Mutating an antibody Fv against a Rhizobium DUF982 protein

The target was a DUF982 domain-containing protein from an unclassified Rhizobium: MPGTEWDAILIDRHGETYLIALPRGALHVLMSDWPTSEGGSYIAAMEACAGTEEGSVSYGEARAAFLLAAVEAGVYFEGER

The starting Fv, numbered sequentially along each chain, was: VH: QVQLVQSGAEVKKPGSSVKVSCKASGGSFSFQVYSWVRQAPGQGLEWMGWILPRRSITNYAQKFQGRVIITADESSNTAYMELNSLKSEDTAVYYCAKAAIDGGYIVIRIGELFFDIWGQGTMVTVSS VL: DIVLTQTPLSLPVSLGDQASISCRSSQSLLDSDGDNNLHWYLQKPGQSPKLLIYKASNRFSGVPDRFSGSGSGTDFTLKISRVEAEDLGVYFCSQSSRYGPETFGAGTKLELK

In silico complex, binder last:
């Protein structure tokens, strides 16, 4: 379905590789294993990923917000797109 | 929707090797986990190992450690399983399968895998 | 390795019967997130396995509601409320605990009397 595609992301945390396949997975990682719990990009990513459950945010928007949070937190990532 | 198409049946002699292919379509090949599972005639299922293609991270069942090599070719969206030093008890149908990620993420080293898409299977017969 | 013991190994039924299949694990499959990492597959004759139930009780997409899974820790059950012809085949439980390699039960053959 349009607006429901999340290209998977690999991130590195504490020597472990995470494969993130959905916004709710990204949200869990932001809540449980992220280098920071503050900052505009972190909060925006949490809100965007949570918003996909309600349909108020597209998966593409949430993915972009999550990647920006990763950049600003210094979390290494890889994604196909 | 992901589809997995495997290479054709093979007949092998003891002591030789076999390499089975599993071509994926309809999804992100490199950012998925693919597993190999075999089933001897009239027997149950036996997990052999898995691969994450993007990082070439593999995990092998101890029984097959040293005999199995699982690889992937990102350019052709194909995973491979090679089993060496074949014996008659290696006669089986070999399946590739894709892991599902229910919670939206996994930590690769930890696993917690279950398989939502399976290939059609490849019969490998080892006989003298 | 975690051993999964299925009972019975053969389950003869008439169409319309209720069927119940047990899977017992040598170690708890309950993880720290509260999930039981026990899954059920059906393999119909001549076919690849198909996922039915994941994490003990969740029906996979497209699986009829006559299939239900239950249990926690070490003891798990798959139930079929009214067996239909397309349900015949071999049922496998599997586990994906983080504490060892993935393993499968020996299978339960659901077959007509």
């Amino acid at each position: 379905m349009p607006g429901t595609e999340w290209d998977a992301i690999l991130i590195d945390r504490h020597g472990e590789t995470y494969l993130i396949a959905l916004p709710r997975g990204a949200l869990h990682v932001l809540m449980s294993d992220w280098p920071t719990s503050e900052g505009g990009s972190y909060i925006a990513a949490m809100e965007a990923c949570a918003g996909t459950e309600e349909g108020s945010v597209s998966y593409g928007e949430a993915r972009a917000a999550f990647l920006l949070a990763a950049v600003e937190a210094g979390v290494y990532f890889e994604g196909e797109r | 929707q992901v589809q997995l198409v495997q290479s054709g049946a093979e007949v092998k002699k003891p002591g030789s090797s076999v390499k089975v292919s599993c071509k994926a379509s309809g999804g992100s090949f490199s950012f998925q986990v693919y597993s190999w599972v075999r089933q001897a005639p009239g027997q149950g299922l036996e997990w052999m190992g898995w691969i994450l293609p993007r990082r070439s991270i593999t995990n092998y069942a101890q029984k097959f450690q040293g005999r199995v090599i699982i690889t992937a070719d990102e350019s052709s969206n194909t995973a491979y399983m090679e089993l060496n030093s074949l014996k008659s008890e290696d006669t089986a149908v070999y399946y590739c399968a894709k892991a599902a990620i229910d919670g939206g993420y996994i930590v690769i080293r930890i696993g917690e895998l279950f398989f939502d898409i399976w290939g059609q299977g490849t019969m490998v017969t080892v006989s003298s | 390795d975690i051993v999964l013991t299925q009972t019975p190994l053969s389950l003869p039924v008439s169409l319309g019967d209720q069927a119940s299949i047990s899977c017992r694990s040598s170690q708890s499959l309950l993880d720290s997130d509260g999930d039981n990492n026990l899954h059920w597959y059906l393999q119909k004759p001549g076919q690849s396995p198909k996922l039915l139930i994941y994490k003990a009780s969740n029906r996979f997409s497209g699986v009829p509601d006559r299939f239900s899974g239950s249990g926690s820790g070490t003891d798990f059950t798959l139930k079929i409320s009214r067996v239909e012809a397309e349900d015949l085949g071999v049922y496998f439980c599997s586990q994906s605990s983080r504490y060892g390699p993935e393993t499968f039960g020996a299978g339960t053959k659901l077959e007509l009397k």

All structures and effects described here were predicted by computation at the binding interface, not measured.

Mutant 1. Changing heavy-chain R to N at position 54 was expected to reduce affinity. This CDR-H2 arginine had rested against target L10 and formed a salt bridge with target E78. Asparagine still touched L10 but offered E78 only a hydrogen bond, and heavy-chain Y105 lost contact with target V29. A small polar group may have been a poor neighbour for L10.

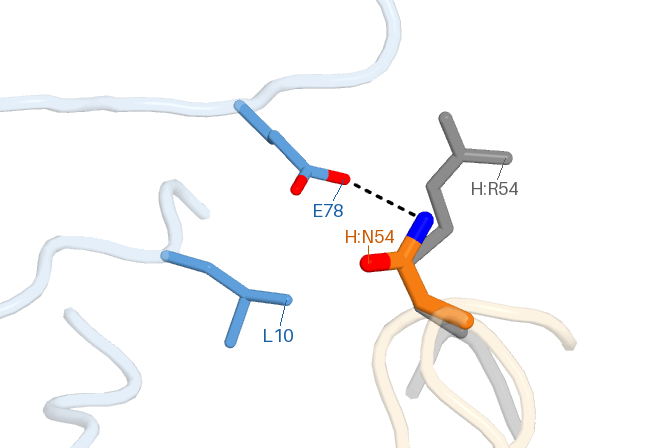
Heavy-chain R to N at position 54 beside target L10 and E78, with the old side chain gray, the new one orange and target residues blue. In every panel, a dashed line is a polar contact in that particular model; a bond that most other predictions lack is treated as absent in the text.

Mutant 2. Heavy-chain L to K at position 52 was expected to reduce affinity greatly. The leucine, also in CDR-H2, had made a nonpolar contact with L10 on a target strand. The lysine mutant could not be placed reliably, so a penalty for bringing charge to that surface was only a plausible explanation.

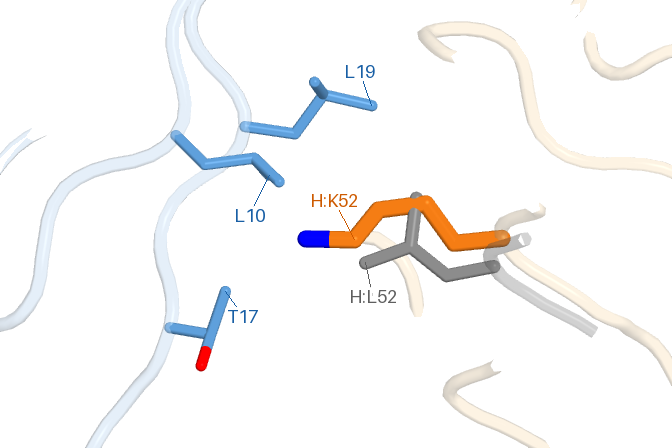
Heavy-chain L to K at position 52, overlaid on the earlier pose, with target L10, T17 and L19.

Mutant 3. Two heavy-chain mutations, F to M at position 31 and V to P at position 107, were together expected to reduce affinity sharply. In CDR-H1, phenylalanine had covered target A8, L10, E78, G79 and E80, whereas methionine reached only A8, I9 and L10. In CDR-H3, proline kept valine's contact with target Y18 but traded E16 for G25, H28 and V29. Neither mutation could be blamed alone.

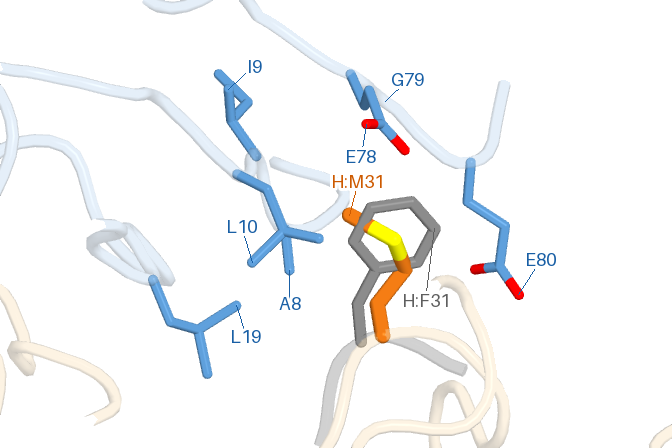
Heavy-chain F to M at position 31, with target A8, I9, L10, L19, E78, G79 and E80.

Mutant 4. Pairing heavy-chain R to H at position 54 with G to M at position 104 brought a large drop in predicted affinity. Histidine hydrogen-bonded to target E78 but lost the salt bridge and the L10 contact. In CDR-H3, glycine's backbone hydrogen bonds to target A21 and L22 disappeared, and methionine merely grazed R24. Either loss could have contributed.

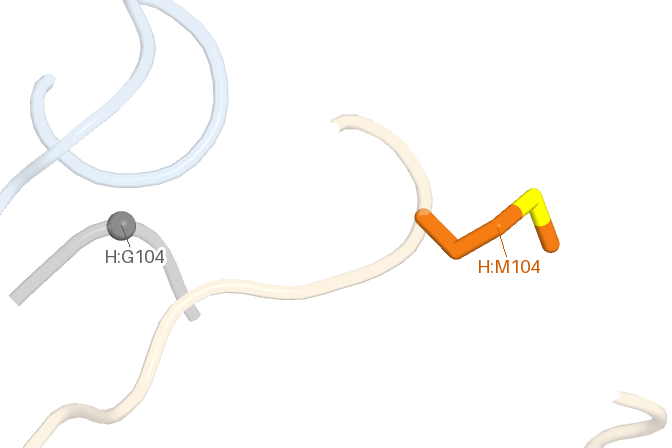
Heavy-chain G to M at position 104, with the old binder overlaid on the new pose.

Mutant 5. With heavy-chain Y to P at position 105, affinity was expected to fall steeply. Tyrosine had lain across target Y18, I20, G25, H28 and V29, spanning strand and helix, while proline held no lasting contact. The binder shifted, and its neighbouring residues lost their backbone bonds to target L19, A21 and L22. Removing the aromatic ring and constraining the backbone probably disrupted this whole stretch of CDR-H3.

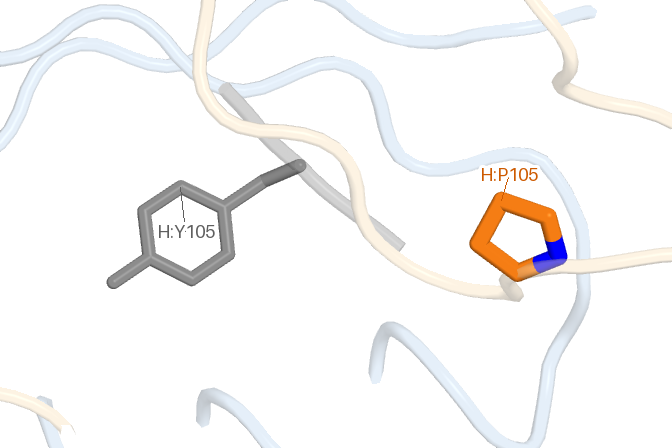
Heavy-chain Y to P at position 105, with the old binder overlaid on the new pose.

Mutant 6. Heavy-chain L to Y at position 52 was expected to reduce affinity substantially. Unlike leucine against target L10, tyrosine found no stable partner. The binder moved, separating heavy-chain S28 from target E80 and heavy-chain F31 from target L10 and E78. The ring may have been too bulky for the site.

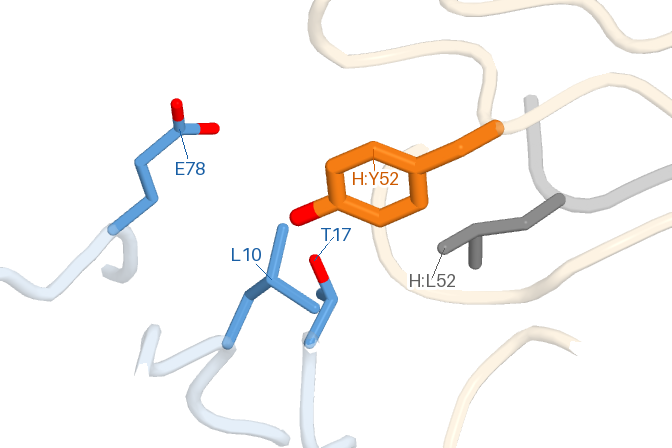
Heavy-chain L to Y at position 52, with target L10, T17 and E78.

Mutant 7. Changing heavy-chain G to A at position 104 was expected to reduce affinity greatly. Alanine touched target L22, but glycine's backbone bonds to A21 and L22 were gone, as they had been with methionine. This suggested that the loop needed a backbone shape or close approach that even a methyl group hindered.

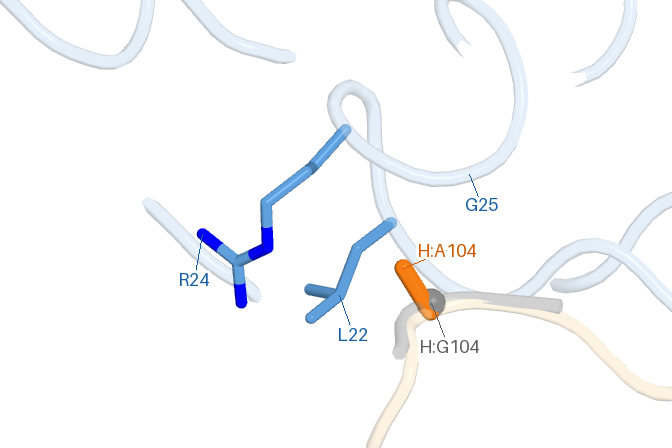
Heavy-chain G to A at position 104, with target L22, R24 and G25.

Mutant 8. Heavy-chain R to G at position 54 lowered the expected affinity. Without a side chain, the residue lost its contact with target L10 and its salt bridge to E78, which it now only brushed. Leaving that surface uncovered, or loosening the loop, could have accounted for the decline.

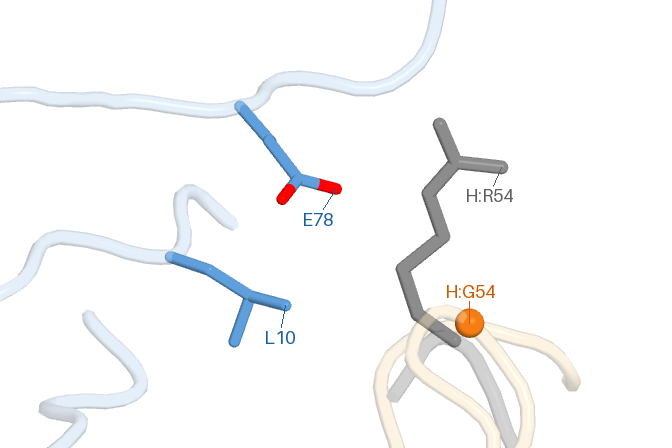
Heavy-chain R to G at position 54, with target L10 and E78.

Mutant 9. Together, heavy-chain R to K at position 55 and I to L at position 106 were expected to enhance affinity. In CDR-H2, lysine kept the target L10 contact and D12 salt bridge but gave up arginine's bonds to E78 and T17. In CDR-H3, leucine retained the backbone bond to target L19 without isoleucine's side-chain packing there. These losses did not explain the gain. Both mutations were carried forward in the best design so far.

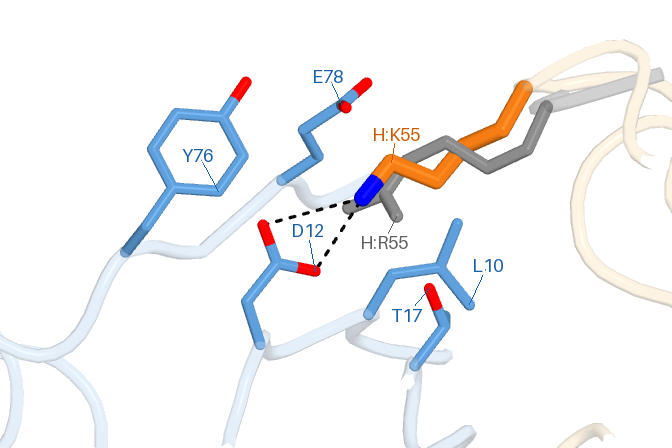
Heavy-chain R to K at position 55, with target L10, D12, T17, Y76 and E78.

Mutant 10. Heavy-chain I to Q at position 108 was expected to reduce affinity relative to that design. Isoleucine had leaned on target T17 and paired with it backbone to backbone. Glutamine touched E16 and made other hydrogen bonds to T17, but the pairing was lost. The new polar contacts apparently did not repay that loss.

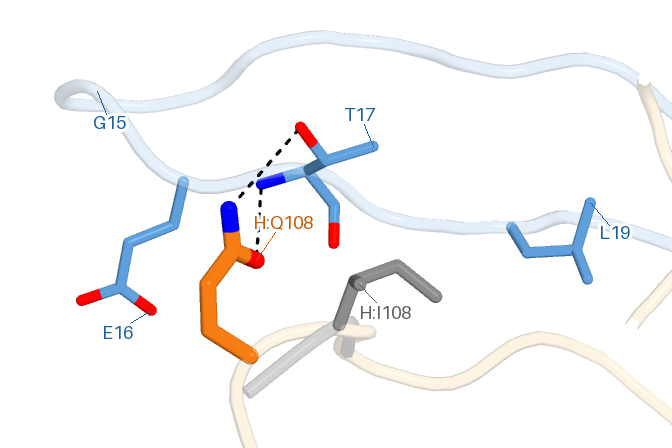
Heavy-chain I to Q at position 108, with target G15, E16, T17 and L19.

Mutant 11. Reverting heavy-chain L to I at position 106 was expected to reduce affinity sharply. The backbone bond to target L19 persisted, packing against L19 returned, and heavy-chain Y105 regained target Y18, so the contacts gave no reason for the drop. The reversion did isolate position 106, however, pointing to leucine as the useful mutation in mutant 9.

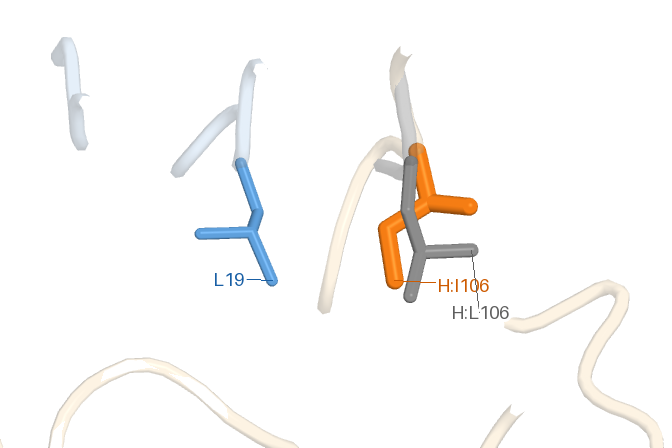
Heavy-chain L to I at position 106, with target L19.

Mutant 12. Changing heavy-chain V to R at position 107 was expected to enhance affinity. Arginine preserved valine's contacts with target E16 and Y18, adding a salt bridge to the former and a hydrogen bond to the latter. Heavy-chain Y105 also regained target Y18. A long side chain with a positive tip seemed well suited to this acidic and aromatic pair, and the mutant became the best design so far.

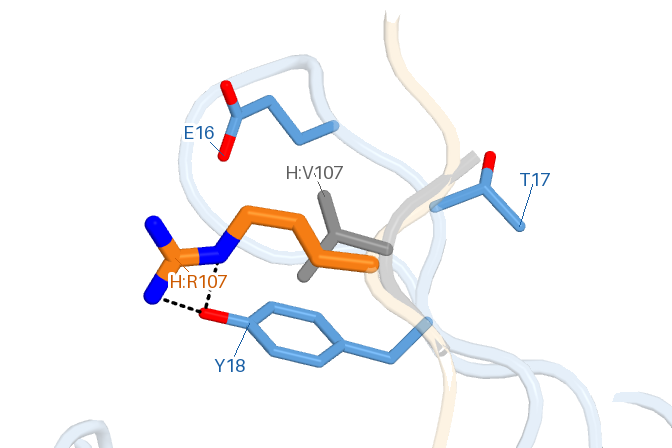
Heavy-chain V to R at position 107, with target E16, T17 and Y18.

Mutant 13. Heavy-chain R to V at position 54 left predicted affinity about the same and was not kept. Valine stayed against target L10 but could not form the E78 salt bridge. Set beside asparagine and glycine, this suggested that nonpolar contact with L10 mattered more than charge, although those mutants had a different parent and several contacts elsewhere also changed here.

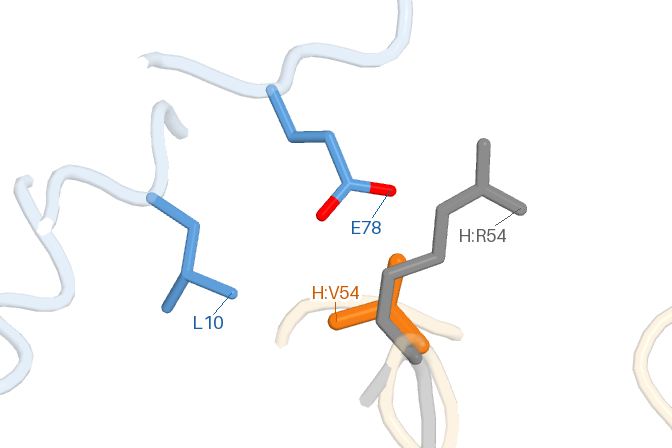
Heavy-chain R to V at position 54, with target L10 and E78.

Mutant 14. With heavy-chain I to V at position 108, little change in affinity was expected. Valine maintained both the backbone pairing and the packing with target T17, though heavy-chain R107 lost its packing against target E16 and its hydrogen bond to Y18. The smaller branched side chain appeared sufficient, but isoleucine was retained.

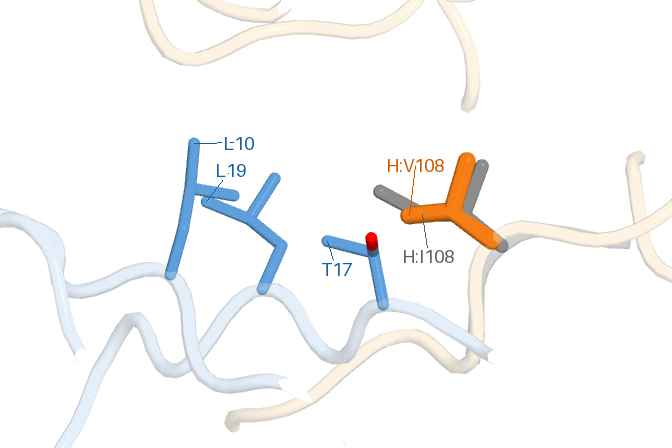
Heavy-chain I to V at position 108, with target L10, T17 and L19.

Mutant 15. Reverting heavy-chain K to R at position 55 was expected to leave affinity essentially unchanged. Both residues touched target L10 and formed a salt bridge with D12, and arginine's added bonds to E78 and T17 brought no evident benefit. Either positive side chain seemed to serve, further supporting leucine as the source of the gain in mutant 9. Lysine stayed.

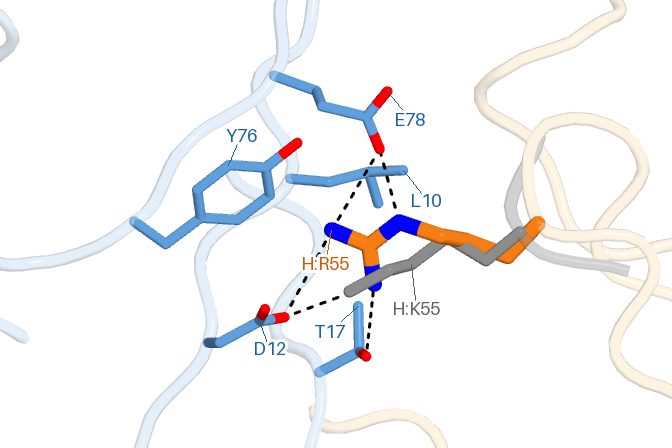
Heavy-chain K to R at position 55, with target L10, D12, T17, Y76 and E78.

Mutant 16. Combining heavy-chain G to K at position 103 with Y to N at position 105 was expected to reduce affinity greatly. Position 103 only skimmed target R24 and G25, before and after. Asparagine kept target I20 and G25 and bonded to the G25 backbone, but lost tyrosine's contacts with Y18, H28 and V29, including a hydrogen bond to H28. Loss of the ring was a plausible cause, though the lysine's effect could not be separated.

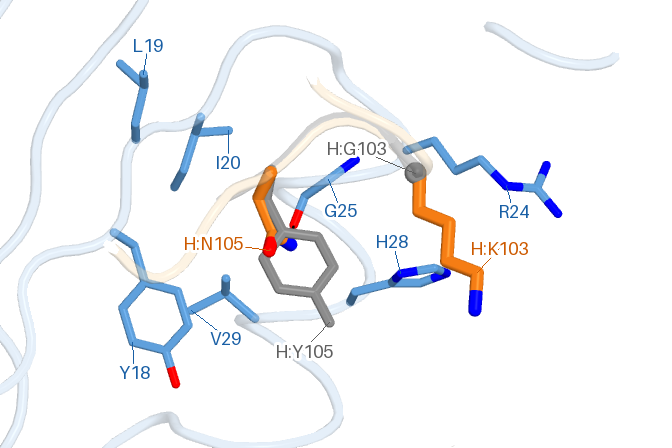
Heavy-chain G to K at position 103 and Y to N at position 105, with target Y18, L19, I20, R24, G25, H28 and V29.

Mutant 17. Heavy-chain I to T at position 110 was expected to enhance affinity. Isoleucine had made no consistent contact, whereas threonine hydrogen-bonded to target E16 through both backbone and side chain. Heavy-chain I108 gained a bond to target E16, and heavy-chain K55 a salt bridge to target E78. Heavy-chain R109 exchanged its E16 salt bridge for a bond to the target G15 backbone, while heavy-chain R107 lost its bond to target Y18. A small hydroxyl-bearing residue probably suited this acidic spot, and the mutation joined the best design so far.

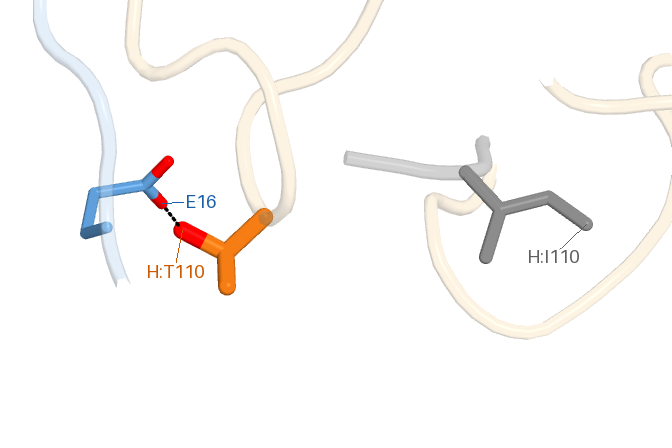
Heavy-chain I to T at position 110 beside target E16, with the old binder overlaid on the new pose.

Mutant 18. Heavy-chain K to P at position 55 together with I to T at position 108 produced a large fall in expected affinity. Proline still touched target L10 but lost the salt bridges to D12 and E78. Threonine kept the backbone pairing with target T17 and added a hydrogen bond there, but lost the T17 packing and the E16 bond. Lost charge and lost nonpolar contact could both have mattered, and neither mutation was kept.

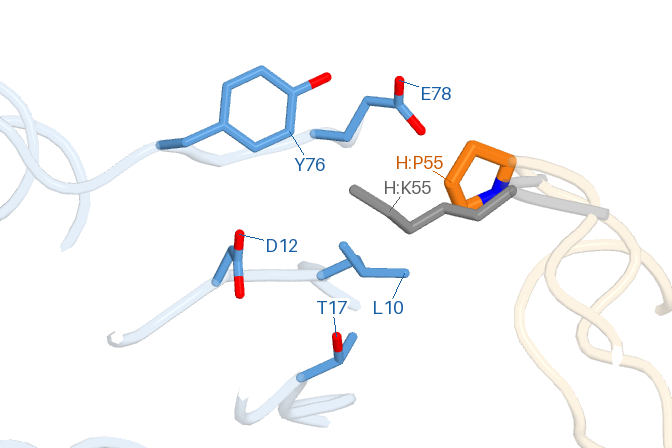
Heavy-chain K to P at position 55, with target L10, D12, T17, Y76 and E78.

The best design overall was mutant 17, whose predicted affinity was far above that of the start. It carried heavy-chain R to K at position 55, I to L at position 106, V to R at position 107 and I to T at position 110, with the light-chain sequence unchanged: VH: QVQLVQSGAEVKKPGSSVKVSCKASGGSFSFQVYSWVRQAPGQGLEWMGWILPRKSITNYAQKFQGRVIITADESSNTAYMELNSLKSEDTAVYYCAKAAIDGGYLRIRTGELFFDIWGQGTMVTVSS VL: DIVLTQTPLSLPVSLGDQASISCRSSQSLLDSDGDNNLHWYLQKPGQSPKLLIYKASNRFSGVPDRFSGSGSGTDFTLKISRVEAEDLGVYFCSQSSRYGPETFGAGTKLELK

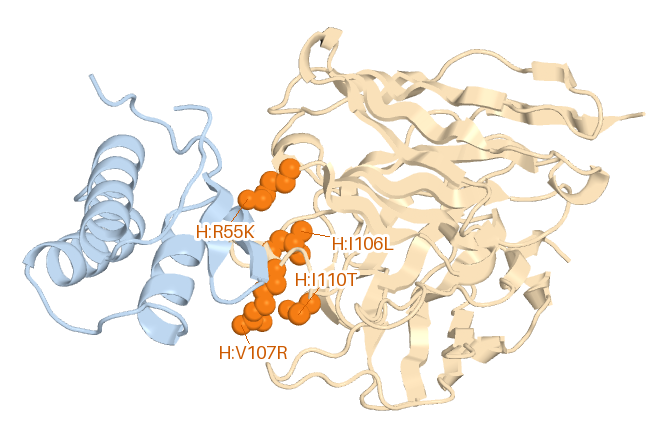
The final complex, with the target pale blue, the binder pale orange and side chains that differ from the start as orange spheres.

Against this target, the predictions favored a heavy-chain CDR-H3 running along target residues 15 to 22, secured by backbone hydrogen bonds. Within that loop, they favored glycine at 104 for the approach to target A21 and L22, tyrosine at 105 to span strand and helix, and leucine over isoleucine at 106, for reasons the contacts did not reveal. Arginine at 107 and threonine at 110 suited target E16, while either isoleucine or valine served at 108 beside target T17.

Around target L10, the favored heavy-chain residues were leucine at 52, arginine or valine at 54, and lysine or arginine at 55 to meet target D12 and E78. Heavy-chain F31 provided broad contact, though it was never changed alone. The predictions argued against lysine or tyrosine at heavy-chain position 52, glycine or asparagine at 54, an added side chain at 104, loss of the aromatic ring at 105 and polar replacements at 108.